Client: What is the target, and where is the site?

Consultant: It is a DUF7662 domain-containing protein from Pseudonocardiaceae, possibly just one domain. The site spans helices and neighbouring strand and loop residues, mixing hydrophobic and charged side chains.

Client: The target sequence is MAGGKYLPLTELLMAAARRGESVVRLSFAELSALVGGLPRSAYHRRTWWGNGYLVQGKSWGDAGWRVQAVDLPGESVSFTRENPRS

The starting nanobody, numbered sequentially along its chain, is QVQLQESGGGLVQPGGSLRLSCAASGTGSSLNAVGWYRQAPGKERELVASILLSGLSAYAESVEGRFTISRDNVKNTLYLQMNSLKPEDTAMYYCRDFQRDSWGQGTQVTVSS

Co-folded model of the target and the binder:
């Protein structure tokens, strides 16, 4: 289903997995542009980046990725493969 | 305010190629994260490919290996190179600026013998 705000991020991460990448790094500016805006909590709260069932966490978790690190002052995030398929 | 204009669609035989363009215009209209969608008759619009300002790109599984998204930041233009076209690729193709949630008018691609 292609309706969610974060679908472009999910697709980007799924494509990275198909290419065999193990780490994806994005600036907050890149991610914000990709998903139509990040909320203020993404810029100020590490917990917004939690690997869980909130809508943003599902967007990368459903693609088989998890947040590896977030750099709030540097405004960047890195993702790593959580569950290789088959 | 940004305006997006697609071009390059047309009628092509299976196995053929097309190159779509999407030109952005308007005040302050530099493209950032952008992508191509398509909509076949009776179906929902689906994301085909996306590309970030850095050049990082992603593709729907159905087109990977056949389509290539690219951008020219000087001309403020997005491209989609479509190779090995199949009848299933027949659709109206739209470009989208994700940041502004802006869409073009679409360009028709028809793959038929």
């Amino acid at each position: 289903m292609a309706g969610g705000k974060y679908l472009p991020l999910t697709e980007l991460l799924m494509a990275a997995a198909r290419r065999g990448e193990s780490v994806v790094r994005l600036s907050f500016a890149e991610l914000s542009a990709l998903v139509g805006g990040l909320p203020r909590s993404a810029y100020h709260r590490r917990t917004w980046w939690g690997n869980g069932y909130l809508v943003q966490g599902k967007s990368w978790g459903d693609a088989g990725w998890r947040v590896q690190a977030v750099d709030l002052p540097g405004e960047s995030v890195s993702f790593t493969r959580e569950n290789p398929r088959s | 305010q940004v305006q997006l204009q697609e071009s390059g669609g047309g009628l092509v035989q299976p196995g053929g190629s097309l190159r779509l363009s999407c030109a952005a215009s308007g005040t302050g209209s530099s493209l950032n994260a952008v992508g191509w969608y398509r909509q076949a008759p009776g179906k929902e619009r689906e994301l085909v490919a996306s590309i970030l300002l850095s050049g990082l790109s992603a593709y729907a599984e159905s087109v990977e290996g056949r389509f290539t998204i690219s951008r020219d930041n000087v001309k403020n233009t997005l491209y989609l190179q479509m190779n090995s076209l199949k009848p299933e690729d027949t659709a109206m193709y739209y470009c989208r600026d994700f940041q502004r949630d802006s869409w073009g008018q679409g360009t028709q691609v028809t793959v038929s013998s």

Consultant: All structures and binding changes here come from a computational model, not from measurement. Each design is compared with the template, the best so far.

Client: What do Leu52Asp and Ser57Lys in the binder's CDR2 do?

Consultant: The design ranks far lower, with no reliable pose. In the template, Leu52 packs against target Leu12, Glu30 and Leu34, and residue 57 makes a backbone hydrogen bond to target Arg19. Aspartate probably suits those leucines and that acid poorly, though lysine may contribute.

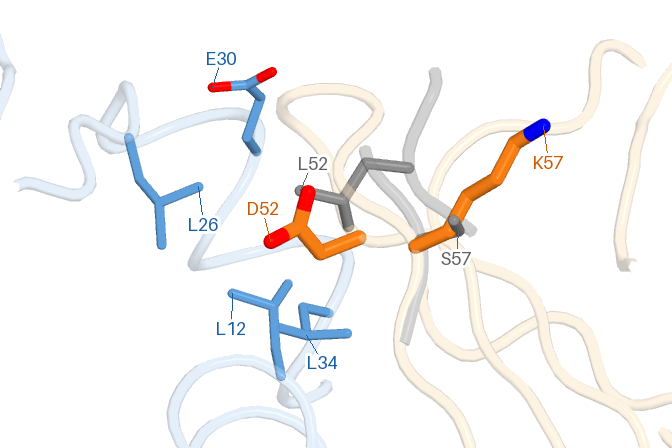
Leu52Asp and Ser57Lys overlaid on the template's pose near target Leu12, Glu30 and Leu34, with old side chains gray, new ones orange and target residues blue. The close-ups each come from a single predicted structure, whose polar contacts are dashed; the text goes by what most predictions agree on, which may be fewer bonds.

Client: And Leu56Arg in CDR2, with Gln99Glu in CDR3?

Consultant: The pair is predicted to be strongly beneficial and becomes the template. Leu56 touches only target Leu12; arginine also reaches Val24 and forms a salt bridge with Glu21, despite the like charge of nearby Arg19. Glu99 keeps glutamine's packing and backbone hydrogen bond with target Ala33, while binder Asn32 loosens there. The new contacts suggest arginine matters more.

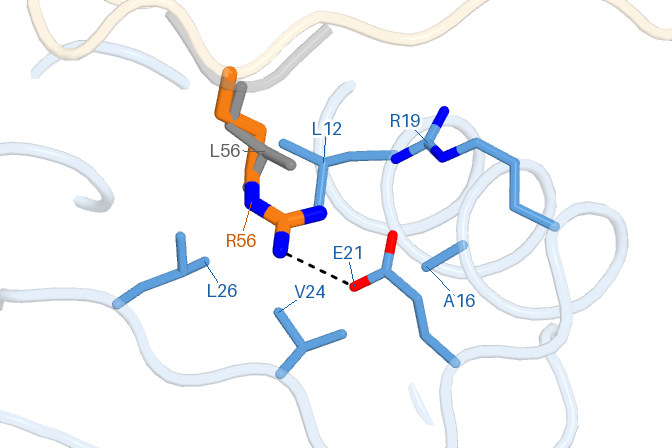
Leu56Arg beside target Leu12, Arg19, Glu21 and Val24.

Client: What about Leu52Ile with Arg56Leu?

Consultant: That ranks lower. Ile52 keeps leucine's partners, and binder Ser54 gains a backbone hydrogen bond to target Glu30. But Leu56 gives up target Val24 and the Glu21 salt bridge, the likelier cost.

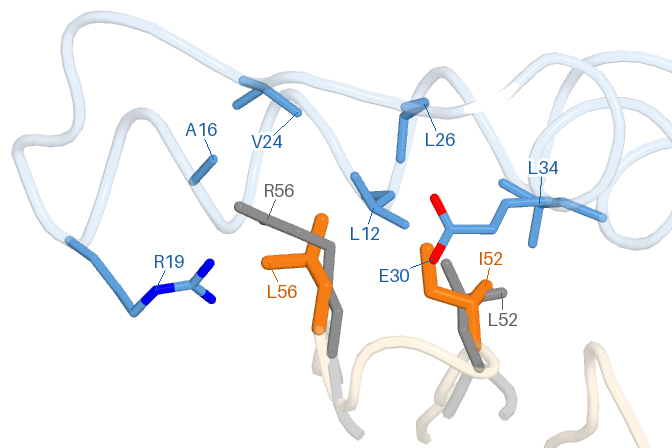
Arg56Leu and Leu52Ile near target Leu12, Val24, Glu30 and Leu34.

Client: Asn32His in CDR1, with Ser54Thr in CDR2?

Consultant: By the model, this is less likely to bind. Histidine, like asparagine, only grazes target Ala33. Threonine keeps serine's hydrogen bond to target Glu30 and adds packing, so the contacts leave the drop unexplained.

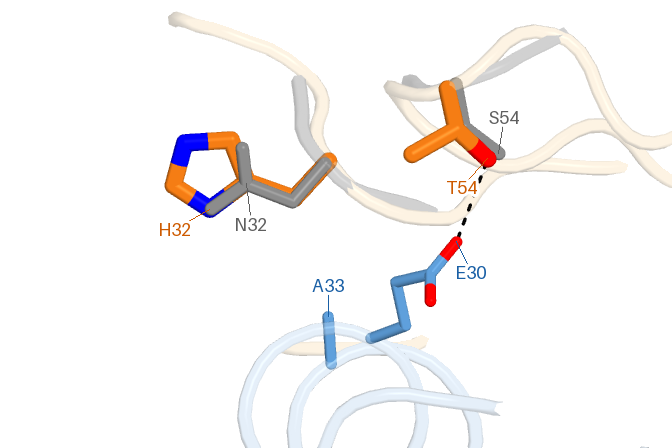
Ser54Thr and Asn32His with target Glu30 and Ala33.

Client: How do Asn32Trp and Arg56Asp fare?

Consultant: They are predicted to be strongly deleterious, with no dependable pose. Aspartate could repel target Glu21, which arginine attracts, and tryptophan adds bulk where asparagine only brushes target Ala33. Either could be responsible.

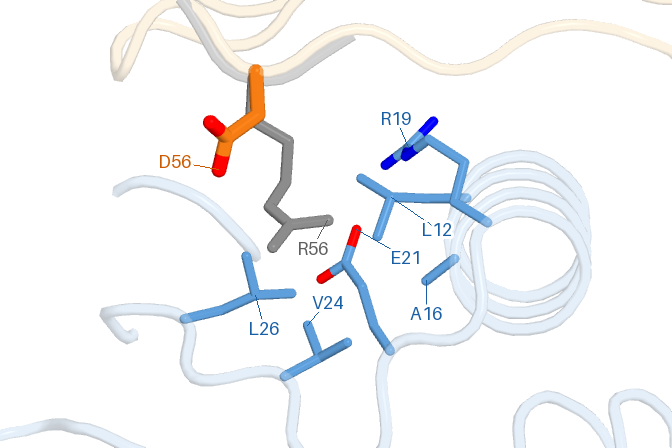
Arg56Asp overlaid on the template's pose near target Leu12, Glu21 and Val24.

Client: Arg56His with Glu99Gln?

Consultant: This ranks far lower. Gln99 keeps the same contacts with target Ala33, and binder Asn32 packs there again. His56 loses target Glu21 and Val24 and scarcely reaches Leu12, probably because it is shorter and mostly uncharged.

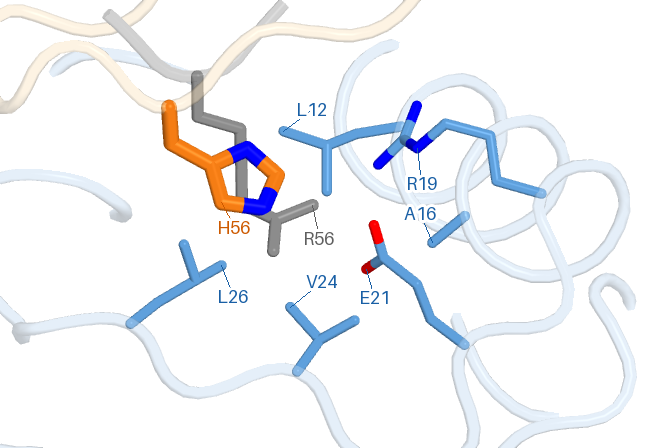
Arg56His near target Leu12, Glu21 and Val24.

Client: What happens with Leu53Arg in CDR2 and Tyr59Leu just beyond?

Consultant: The design is more likely to bind, by the model, and becomes the template. Neither residue at 53 makes a lasting target contact, and 59 keeps its backbone hydrogen bond to target Arg18. Binder Asn32 gains packing on target Ala33, and framework Glu64 on target Arg18. The benefit may be indirect, and neither change can be credited alone.

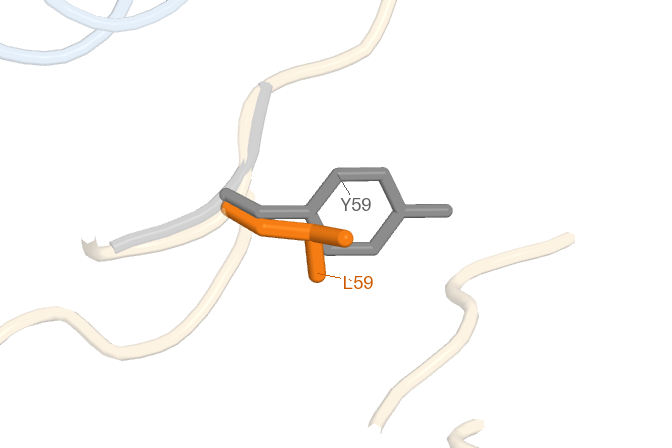
Tyr59Leu, with no target residue close enough to draw.

Client: Then Arg56Lys with Leu59His?

Consultant: These rank far lower. Lysine keeps the charge but lies against target Leu26, abandoning Leu12, Val24 and Glu21. His59 retains the backbone bond, while binder Asn32, Leu52 and Glu64 lose some packing. Positive charge alone seems insufficient at 56.

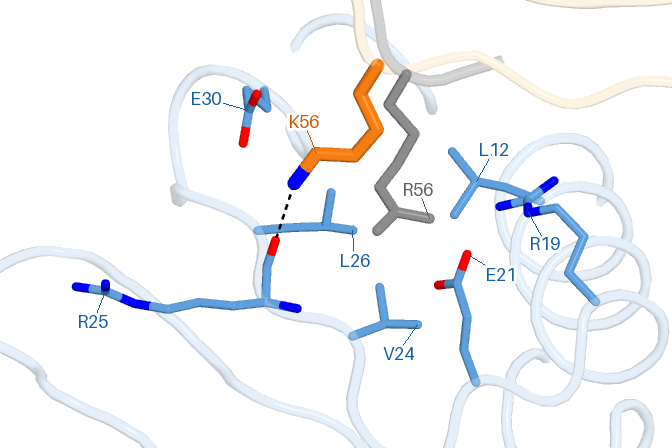
Arg56Lys among target Leu12, Glu21, Val24 and Leu26.

Client: Phe98Val and Glu99Phe, both in CDR3?

Consultant: The prediction is strongly deleterious. Phe98 spans target Pro8 and Leu34; the smaller valine trades Pro8 for Val35. Phe99 spreads over target Ala33, Gly36 and Gly37 but loses the backbone hydrogen bond. The added packing apparently fails to compensate.

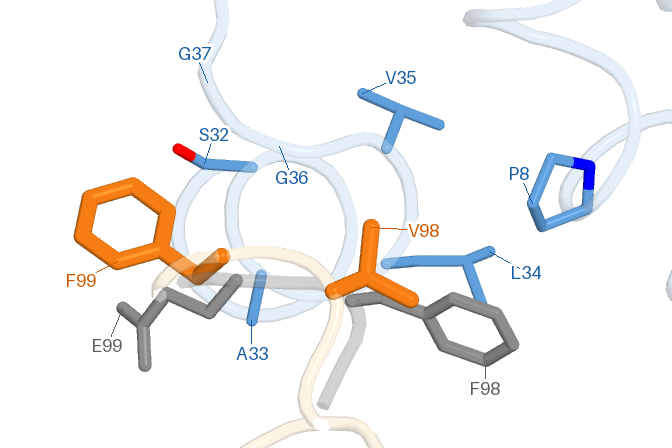
Phe98Val and Glu99Phe near target Pro8, Ala33, Leu34 and Gly36.

Client: Arg56His with Glu99Arg?

Consultant: By the model, binding is much less likely, and no trustworthy pose emerges. This removes the arginine that pairs with target Glu21 and reverses the charge beside target Ala33; their effects cannot be separated.

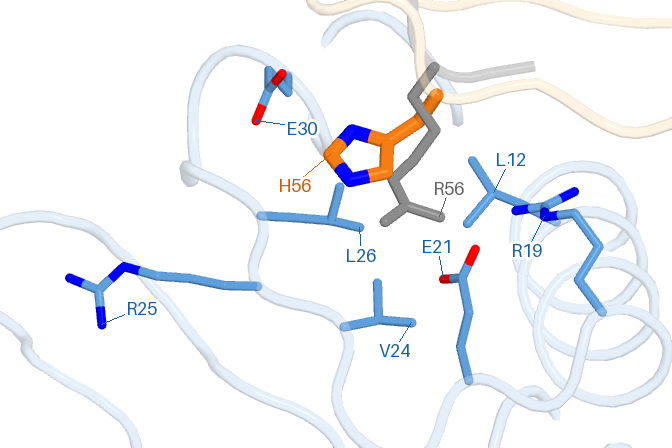
Arg56His near target Leu12, Glu21 and Leu26.

Client: What of Arg56Met with Phe98Asn?

Consultant: That design ranks lower. Methionine packs on target Leu12 and Leu26 but cannot form a salt bridge. Asn98 still touches target Leu34 and hydrogen-bonds to its backbone, yet leaves Pro8. Binder Leu52 also loses target Leu12 and Glu30, so several losses may add up.

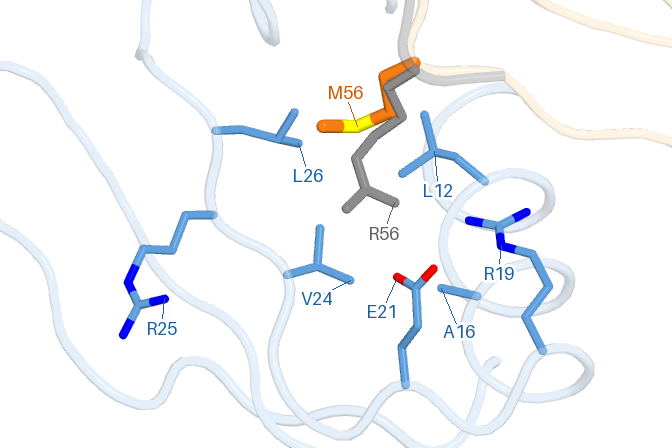
Arg56Met beside target Leu12, Glu21 and Leu26.

Client: Leu52Val with Phe98Tyr?

Consultant: Together they are predicted to be strongly deleterious. Tyrosine keeps phenylalanine's contacts with target Pro8 and Leu34. Valine, shorter than leucine, loses target Leu12 and hardly meets Glu30 or Leu34, making it the likelier cause.

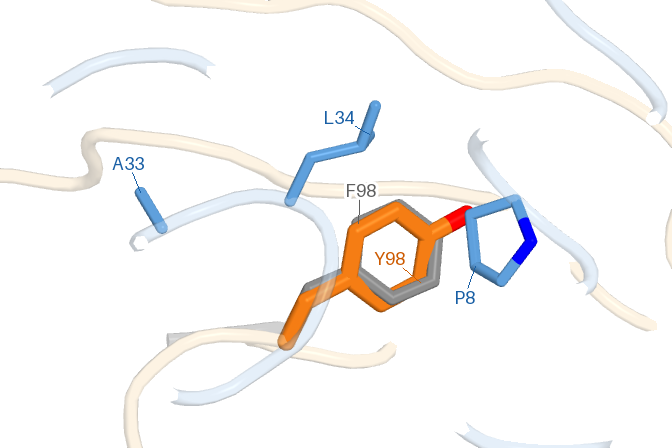
Phe98Tyr with target Pro8, Ala33 and Leu34.

Client: Ser54Tyr with Arg56Asn?

Consultant: The pair ranks far lower. Tyr54 packs on target Ser27 and Glu30, now with a backbone hydrogen bond to the latter. Asn56 leaves its usual partners for target Leu26 and the Arg25 backbone. Framework Leu47 loses target Pro8 and Glu11, suggesting that the binder shifts.

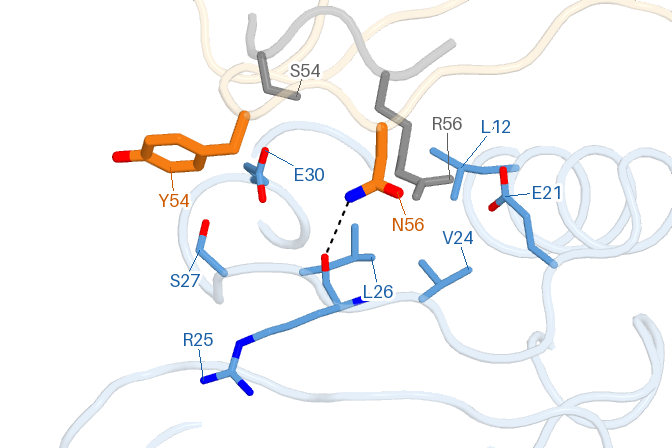
Arg56Asn and Ser54Tyr near target Arg25, Leu26, Ser27 and Glu30.

Client: And Ser54Asn with Phe98Tyr?

Consultant: This is predicted to be neutral, so the template stays. Asparagine preserves the hydrogen bond to target Glu30, and tyrosine covers target Pro8 and Leu34, although binder Leu52 and Glu64 lose some packing. Tyrosine's apparent tolerance here supports suspecting Val52 earlier.

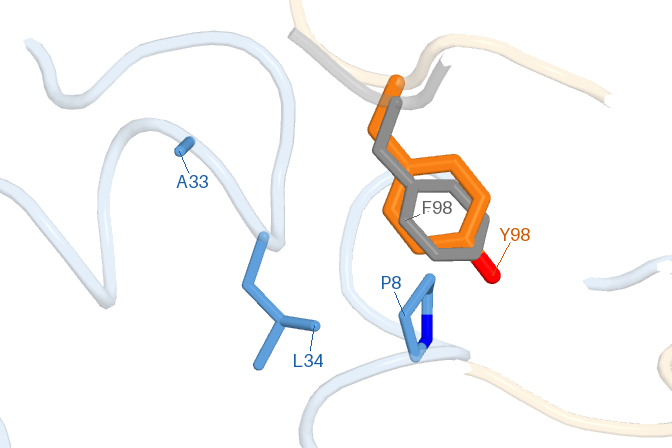
Phe98Tyr beside target Pro8, Ala33 and Leu34.

Client: Ala33Pro in the binder's CDR1, with Leu52Arg?

Consultant: That is far less likely to bind, by the model, and its pose is unresolved. In the template, binder Ala33 sits against target Ala33 and Leu34. Proline could distort that backbone, while arginine brings bulk and charge to the leucines contacted by binder Leu52.

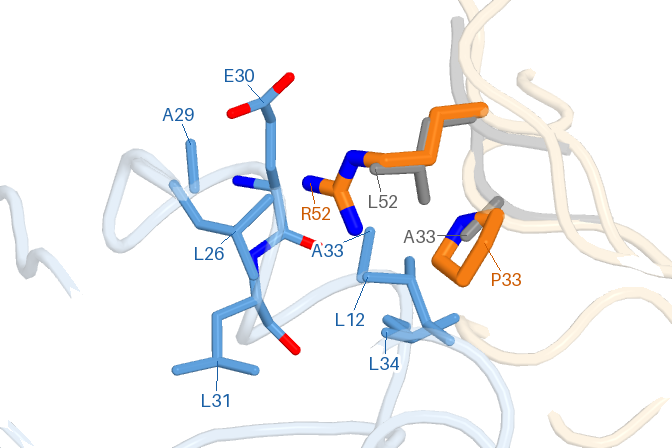
Leu52Arg and Ala33Pro overlaid on the template's pose near target Leu12, Ala33 and Leu34.

Client: Asn32Tyr with Leu52Arg?

Consultant: It ranks far lower, again without a credible pose. The shared Arg52 suggests that charge suits this spot poorly, even beside target Glu30, though Tyr32 might also crowd target Ala33, where asparagine packs.

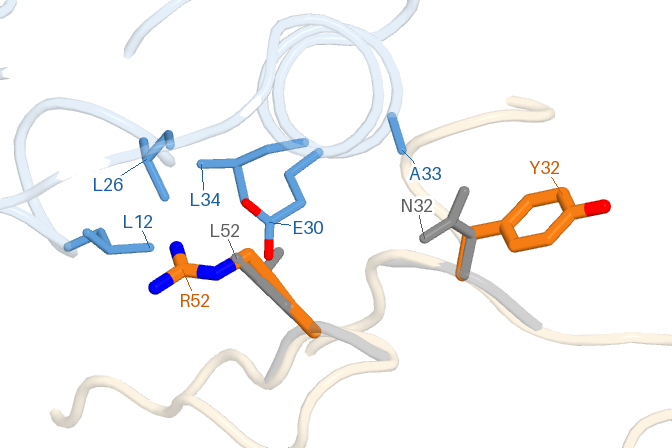
Leu52Arg and Asn32Tyr overlaid on the template's pose near target Leu12, Glu30 and Ala33.

Client: Arg56Ile with Glu99Val?

Consultant: These are predicted to be strongly deleterious. Isoleucine retains only target Leu12, and valine touches target Ala33 without the backbone hydrogen bond. Losing polar anchors in both loops plausibly explains the fall.

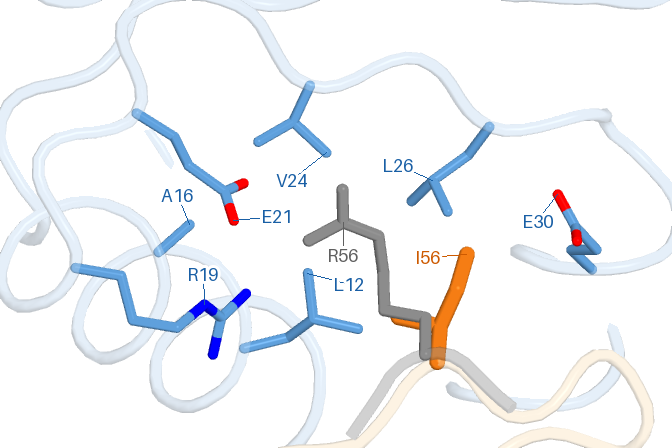
Arg56Ile near target Leu12, Glu21 and Val24.

Client: Which design is best overall?

Consultant: The one carrying Leu53Arg, Leu56Arg, Tyr59Leu and Gln99Glu. It ranks far higher than the start and has a confidently predicted interface.

Its sequence is QVQLQESGGGLVQPGGSLRLSCAASGTGSSLNAVGWYRQAPGKERELVASILRSGRSALAESVEGRFTISRDNVKNTLYLQMNSLKPEDTAMYYCRDFERDSWGQGTQVTVSS

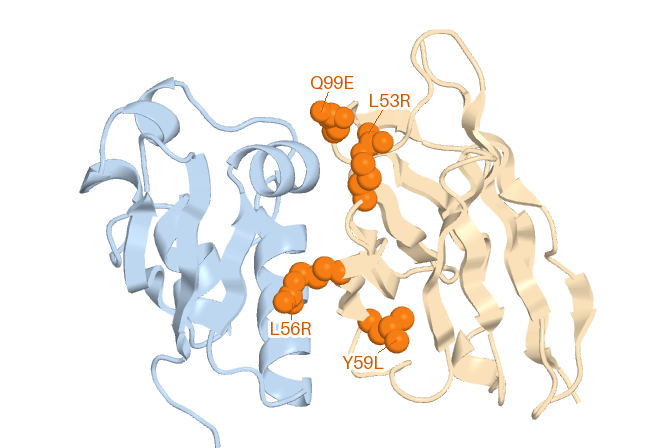
The final complex, with the target pale blue, the binder pale orange and side chains differing from the start as orange spheres.

Client: So what does this target want from a binder?

Consultant: The predictions favor arginine at binder position 56, long enough to pack on target Leu12 and Val24 while pairing with Glu21. They favor leucine at 52 against target Leu12 and Leu34, an aromatic ring at 98 across target Pro8 and Leu34, and serine or asparagine at 54 for target Glu30. Glu99 and Leu59 belong to the preferred design and hydrogen-bond through the backbone to target Ala33 and Arg18 respectively, while binder Glu64 forms a salt bridge with that arginine.

Because changes come in pairs, individual effects remain inferences. Still, the predictions argue against replacing Arg56, putting a charged or shorter side chain at 52, adding large rings at 32 or proline at 33, and using hydrophobic residues at 99 that lose its backbone bond.